A site that mixes charged side chains with hydrophobic strands and flexible loops asks a binder to satisfy polar groups while covering greasy ones. Here the site belonged to an ATP-binding protein from Actinomycetota, possibly a single domain of it, and the binder was an antibody Fv. All structures and binding outcomes below were computed, and none was measured in an experiment.

Target: MEIKIGIQHTARELNLESNLSAEEVEAAVAAALKDGGVLTLADEKDRKVLIPGSKIAYVELGEPTGRRVGFGAI

Starting Fv: VH: EVQLVESGGGLVQPGGSLRLSCAASGFTISEYPMHWVRQAPGKGLEWVASIVASSGETYYADSVKGRFTISADTSKNTAYLQMNSLRAEDTAVYYCARDPGYFIKNDPDSGDYWGQGTLVTVSS VL: DIQMTQSPSSLSASVGDRVTITCRASQSVGAELAWYQQKPGKAPKLLIYSASYLQSGVPSRFSGSRSGTDFTLTISSLQPEDFATYYCQQSFSDVYTFGQGTKVEIK

Modelled complex:
């Protein structure tokens, strides 16, 4: 699943490919937003990104994992 | 390679003005929050101001509000600190710093960067 | 503004000692606290971010922890190069604040 994260105070948007479900990502985001927590996500290559919860502007969830297999025909 | 180079420090009389520059290379300043942090001789660190160049948002410590203005010129990739109505207690080394905004574990480029500092002395 | 109170203001310790420095926030900052090391004549260097995460290239003898609004920097076995002043800094607020610093002197 593609995850896009907007970070407050920067023009940079993070893009991650994750094996987590949408529900798992939503739970991680909710925990990070609570009491100044930290959003920790790993992509499929185990790169770990740490985002302070107070600095999350938005999180955009893409299509479920596996939908992109058919697009390579173009 | 990321570099920050401060300039514009010097000797100035009380009530005077000075403009500090922070020339950035190796990154685009509109992508990261930028900060000024000062340190009076023999004293601790004091955050002074921040700018988010992409939105124009600025933030100031109470000790400098109304006297200091942070700005950025993205075409020159440079942040500035305009210091007016200077006082003896503004005497310090002034550092500029890049805020990473977030961290990537075990990535050496995922951290803050600081310049070398520029000395401002406010004295009669 | 959120005040950050460090203790002690200075300490002396021997090489090999376990050193603990504390920082208390006047209100909740969550985990948005960093620890910096500064040597004379140099810019500060980030050691710990998000209360407990080690910055890349920082020796594993450094660690950070949080209990509520109390934060701790620990050096498990002090080395001669650890002579420096240490600062905590909160980034929860848009108005950042540093602790007043802790000077570590090696006997």
């Amino acid at each position: 699943m593609e995850i896009k994260i907007g970070i407050q105070h920067t023009a940079r948007e993070l893009n991650l490919e994750s094996n987590l479900s949408a529900e798992e990502v939503e739970a991680a985001v909710a925990a990070a937003l609570k009491d100044g927590g930290v959003l920790t996500l790993a992509d499929e290559k185990d790169r770990k990104v740490l985002i302070p919860g107070s600095k999350i502007a938005y999180v955009e969830l893409g299509e479920p994992t596996g939908r992109r297999v058919g697009f390579g025909a173009i | 390679e990321v570099q920050l180079v401060e300039s514009g420090g010097g000797l100035v009389q009380p009530g005077g003005s000075l403009r500090l520059s922070c020339a950035a290379s190796g990154f685009t300043i509109s992508e990261y929050p930028m900060h000024w942090v000062r340190q009076a001789p023999g004293k601790g660190l004091e955050w002074v101001a921040s700018i988010v160049a992409s939105s124009g948002e600025t933030y100031y410590a109470d000790s400098v509000k109304g006297r200091f203005t942070i700005s950025a010129d993205t075409s020159k990739n440079t942040a500035y600190l305009q210091m007016n109505s200077l006082r003896a207690e503004d005497t310090a080394v002034y550092y500029c710093a890049r805020d990473p905004g977030y961290f990537i574990k075990n990535d050496p480029d995922s951290g803050d960067y600081w310049g070398q500092g520029t000395l401002v002395t406010v004295s009669s | 503004d959120i005040q950050m109170t460090q203790s002690p203001s200075s300490l002396s310790a021997s090489v090999g000692d376990r050193v603990t420095i504390t920082c208390r926030a006047s209100q909740s900052v969550g985990a948005e606290l960093a620890w910096y090391q500064q040597k004379p004549g140099k810019a500060p260097k980030l050691l710990i971010y998000s209360a407990s995460y080690l910055q890349s290239g920082v020796p594993s003898r450094f660690s950070g922890s949080r209990s509520g609004t109390d934060f701790t920097l620990t050096i498990s076995s002090l080395q001669p190069e650890d002579f420096a002043t240490y600062y905590c800094q909160q980034s929860f607020s848009d108005v950042y604040t540093f602790g007043q610093g802790t000077k570590v002197e090696i006997k």

Heavy and light chain residues carry the prefixes H: and L:, numbered sequentially along each chain; target residues have no prefix. Each step was made on the best design so far, called the reference, and compared with it.

## Step 1: H:Y32E

The starting Fv had no reliable pose, so H:Y32 in CDR-H1 had no assignable partners. H:Y32E yielded a tighter predicted binder and became the reference. The glutamate formed a salt bridge with R12, which probably helped anchor the loop.

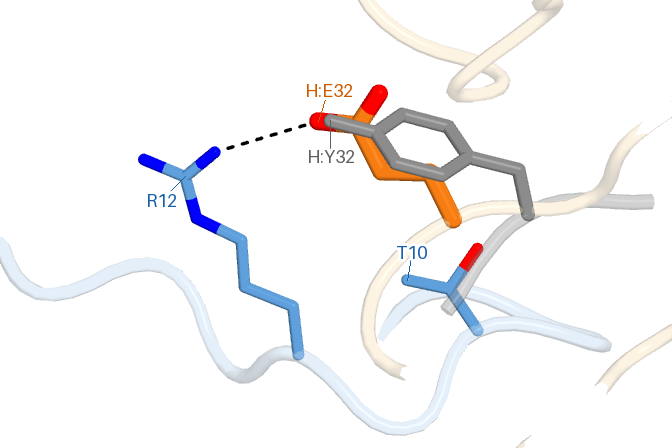
H:Y32E near T10 and R12, with the old side chain gray, the new one orange and target residues blue. Dashes in these pictures mark polar contacts in a single prediction; a bond that most other predictions lack is treated as absent in the text.

## Step 2: H:E31Y + H:I104Y

H:E31 in CDR-H1 had rested against R12, and H:I104 in CDR-H3 against R47. The predicted effect of replacing both with tyrosine was reduced engagement, and the pair was dropped. No dependable pose remained, leaving no contacts to explain why.

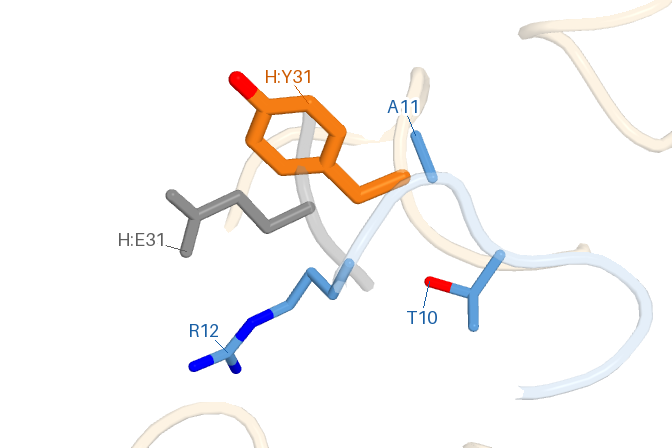
H:E31Y near T10, A11 and R12.

## Step 3: H:F103M + H:K105E

In CDR-H3, H:F103 and H:K105 had made backbone hydrogen bonds with L50 and K48 respectively, and the lysine also lay against K48. With H:F103M + H:K105E, the complex was predicted to form more readily, and both were kept. The same contacts persisted. An acid may have suited the neighbourhood of R47 and K48 better than a lysine, though neither replacement was tested alone.

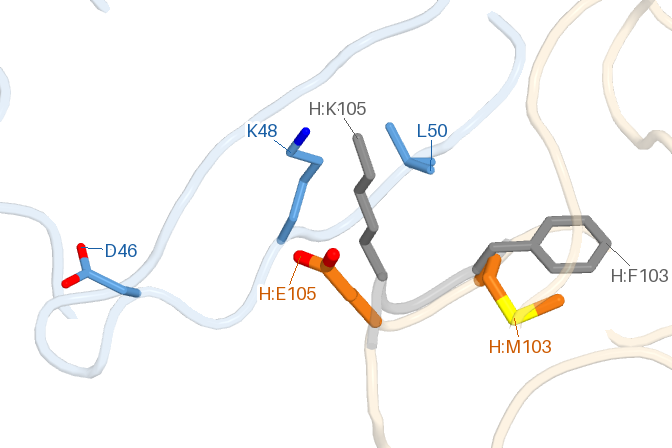
H:F103M + H:K105E near D46, K48 and L50.

## Step 4: H:E32Y + H:P33E

H:E32 had held the salt bridge to R12, and H:P33 had packed against H9. For H:E32Y + H:P33E the computed verdict was improvement, making this the reference. The restored tyrosine only grazed H9, T10 and R12, but H:E33 paired with K55 and H:E31 took over the bridge to R12. Engaging both basic residues plausibly outweighed the loss of some contacts with A11, G36 and K55 elsewhere.

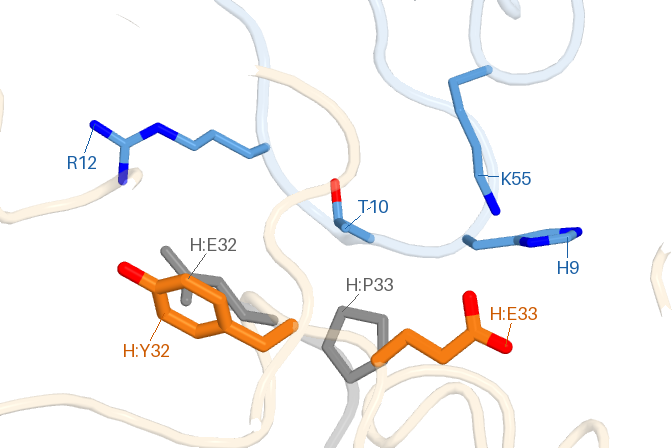
H:E32Y + H:P33E near H9, T10, R12 and K55.

## Step 5: H:E31Y + L:Y96W

H:E31 had been paired with R12, while L:Y96 in CDR-L3 had hydrogen-bonded to K55. H:E31Y + L:Y96W gave a tighter modelled binder, and both were carried forward. H:Y31 lay against A11 and R12, whereas L:W96 had no stable partner. H:Y32 gained a hydrogen bond to R12 and H:D99 a salt bridge to K55, which may have compensated for the polar contacts given up.

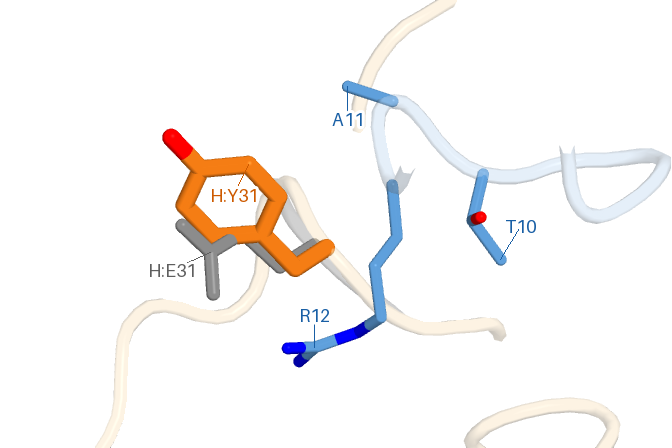
H:E31Y beside T10, A11 and R12.

## Step 6: H:I104Y

H:I104 had packed against R47 and V49. Predicted engagement improved with H:I104Y, which joined the reference. The tyrosine preserved that packing and reached D43 with a hydrogen bond, while H:E33 gained one to H9. A ring with a polar tip seemed to suit this partly charged patch. Both replacements dropped in step 2 were now present, suggesting that their value depended on the surrounding residues.

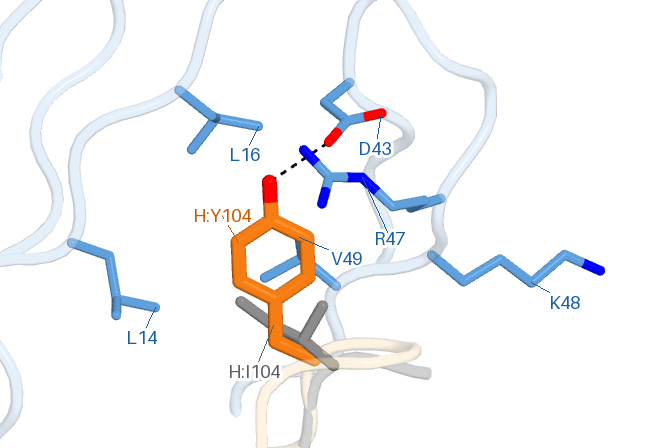
H:I104Y near L14, D43, R47 and V49.

## Step 7: H:Y31E

H:Y31 had covered A11 and R12. After H:Y31E, the complex was expected to form far less readily, so tyrosine stayed. The glutamate regained its salt bridge with R12, but packing on A11 disappeared, as did the H:E33 bridge to K55 and the H:Y104 bond to D43. In this background, the ring apparently supported the wider interface better than a local charge pair did.

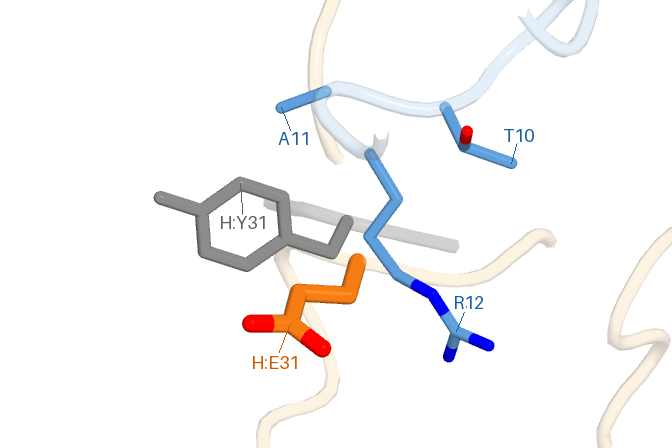
H:Y31E near T10, A11 and R12.

## Step 8: H:S54Q + H:P100V

H:S54 in CDR-H2 had only brushed T10 and A11, and H:P100 in CDR-H3 had brushed I7 and T10. The predicted verdict on H:S54Q + H:P100V was severe impairment, and neither was kept. The glutamine remained marginal and the valine met R12, while H:Y32 lost its bond to R12 and H:E33 its hold on H9. Removing proline may have reshaped the loop, but the two effects could not be separated.

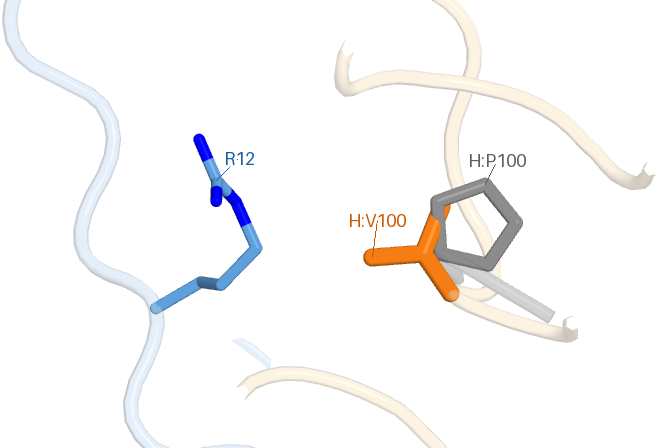
H:P100V near R12.

## Step 9: H:Y59F + L:Y53I

H:Y59 in CDR-H2 had lightly touched H9; L:Y53 in CDR-L2 had hydrogen-bonded to T40 and packed against L50. H:Y59F + L:Y53I yielded a much looser predicted binder and was discarded. H:F59 made no lasting contact, and L:I53 retained only the L50 packing. L:E32 also lost its bond to the S54 backbone. The missing hydroxyl at T40 was a plausible, unisolated cause.

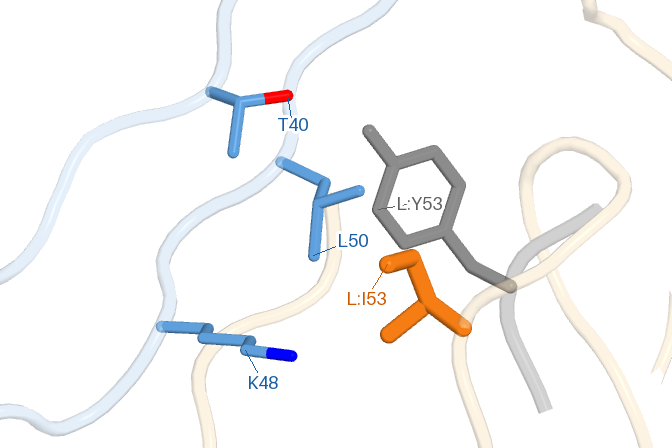
L:Y53I near T40, K48 and L50.

## Step 10: H:Y102A

H:Y102 in CDR-H3 had nestled against I7, R12 and L14. H:Y102A sharply reduced computed engagement, and the reference stood. Alanine touched I7 and I51 but no longer R12 or L14. R12 found other partners as H:Y31 and H:Y32 let go of it, suggesting that the large ring had both covered hydrophobic surface and positioned the arginine.

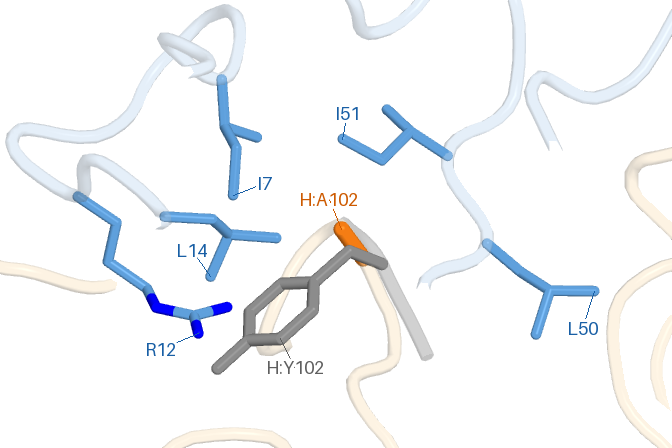
H:Y102A near I7, R12, L14 and I51.

## Step 11: H:M103W

H:M103 had bonded to L50 through its backbone. With H:M103W, the modelled complex formed less readily, so methionine remained. Tryptophan kept that bond and added packing on L50, but L:E32 lost its bond to the S54 backbone and L:S50 left V38. The bulky indole may have nudged the light chain away.

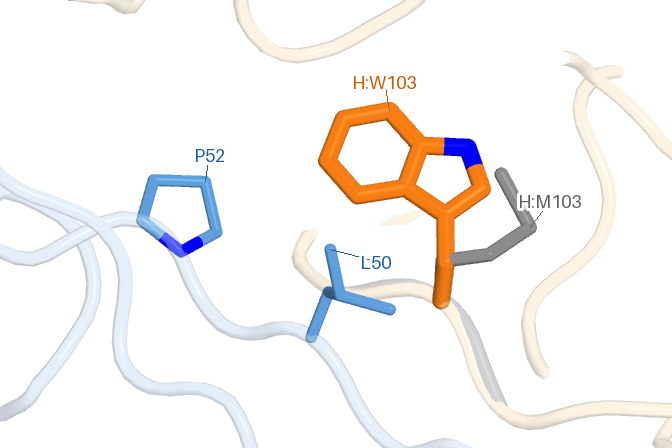
H:M103W near L50 and P52.

## Step 12: H:E33D + H:E105L

H:E33 had engaged H9 and K55, while H:E105 had packed against R47 and K48 and hydrogen-bonded to the K48 backbone. The computed verdict on H:E33D + H:E105L was severe impairment, and the pair was rejected. No credible pose emerged. Aspartate's shorter reach, leucine's lack of charge, or both could have been responsible.

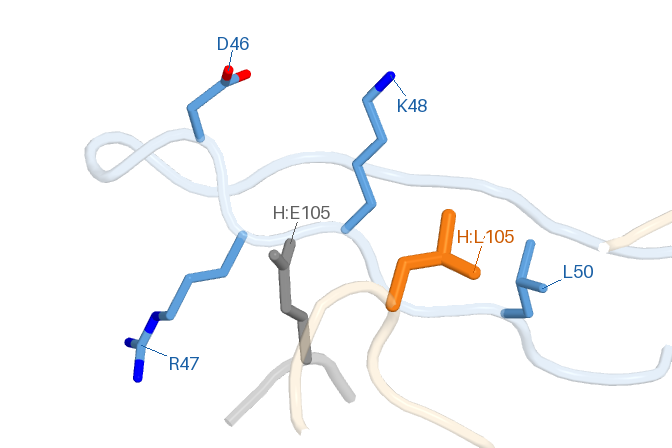
H:E105L near D46, R47, K48 and L50.

## Step 13: L:G30Q + L:F92L

L:G30 in CDR-L1 had skimmed D35 and G36, and L:F92 in CDR-L3 had rested on G36. L:G30Q + L:F92L produced a looser predicted binder and was not retained. The glutamine packed against G36, while the leucine merely grazed S54. The L:A31 backbone bond to G36 and the H:E33 bridge to K55 were among the losses, perhaps because the close fit against the glycine loop had shifted.

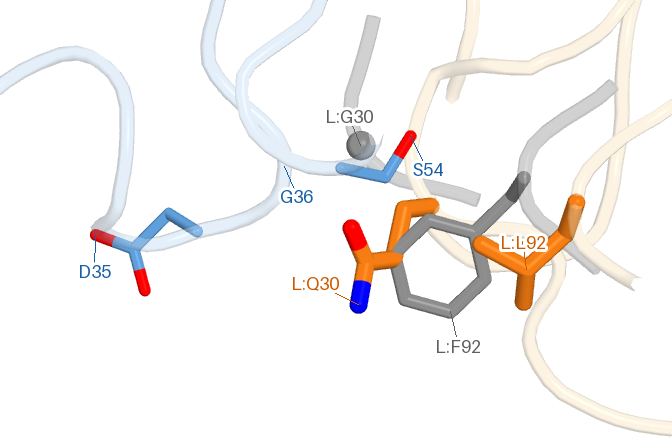
L:G30Q + L:F92L near D35, G36 and S54.

## Step 14: H:Y32K

H:Y32 had hydrogen-bonded to R12. Predicted engagement fell with H:Y32K, leaving the reference unchanged. The lysine hardly reached H9 and T10, and neighbouring H:E33 lost both H9 and K55. A positive charge probably fitted poorly near R12, which both glutamate and tyrosine had been able to engage.

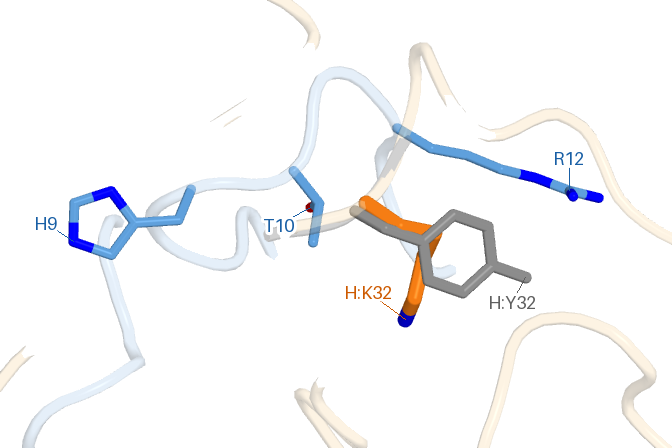
H:Y32K near H9, T10 and R12.

## Step 15: H:Y59R + H:Y102D

H:Y59 had been at the fringe of H9, and H:Y102 against I7, R12 and L14. With H:Y59R + H:Y102D, the complex was predicted to form far less readily, and both were discarded. The pose became unreliable. Placing a small acid against hydrophobic residues was a likely cost, consistent with step 10, although the arginine may have contributed.

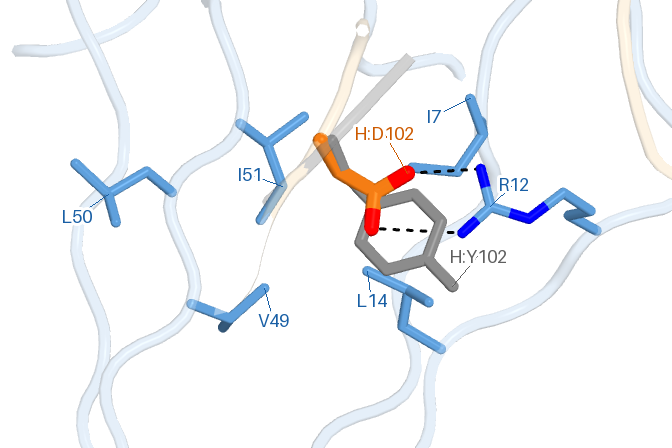
H:Y102D near I7, R12, L14 and I51.

## What the target favored

The best design was the reference from step 6, carrying H:E31Y + H:P33E + H:F103M + H:I104Y + H:K105E + L:Y96W. Its modelled interface was confident, and its predicted binding was far better than that of the starting Fv.

Final Fv: VH: EVQLVESGGGLVQPGGSLRLSCAASGFTISYYEMHWVRQAPGKGLEWVASIVASSGETYYADSVKGRFTISADTSKNTAYLQMNSLRAEDTAVYYCARDPGYMYENDPDSGDYWGQGTLVTVSS VL: DIQMTQSPSSLSASVGDRVTITCRASQSVGAELAWYQQKPGKAPKLLIYSASYLQSGVPSRFSGSRSGTDFTLTISSLQPEDFATYYCQQSFSDVWTFGQGTKVEIK

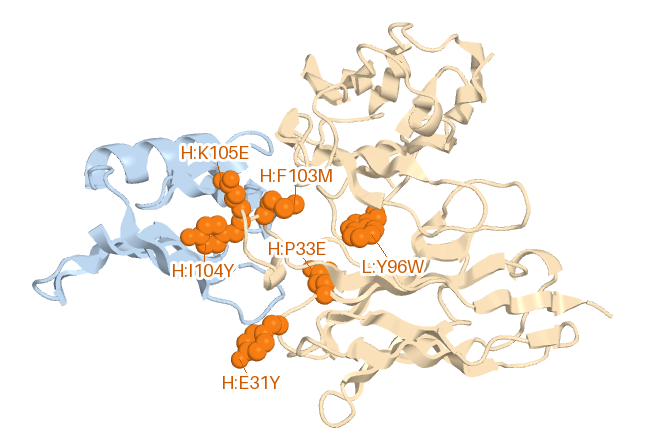
The final complex, with the target pale blue, the binder pale orange and side chains that differ from the start shown as orange spheres.

The predictions favored tyrosines around R12: H:Y31 for packing, H:Y32 for a hydrogen bond, and H:Y102 to cover I7 and L14 as well. Acids complemented the basic residues, with H:E33 and H:D99 at K55, H:D109 at R12, and H:E105 beside R47 and K48. CDR-H3 bonded to the K48–L50 strand through its backbone, with flexible methionine preferred over tryptophan at H:103 and tyrosine at H:104 reaching D43. The light chain held G36, T40 and S54 through the L:A31 backbone, the L:Y53 hydroxyl and the L:E32 acid.

The predictions disfavored shrinking H:Y102, placing lysine at H:32, and returning H:31 to glutamate in the final background. Paired replacements gave weaker grounds for leaving H:E33, H:P100, H:E105, L:G30, L:Y53 and L:F92 alone. A new local contact was generally a poor trade when established hydrogen bonds and salt bridges were lost elsewhere.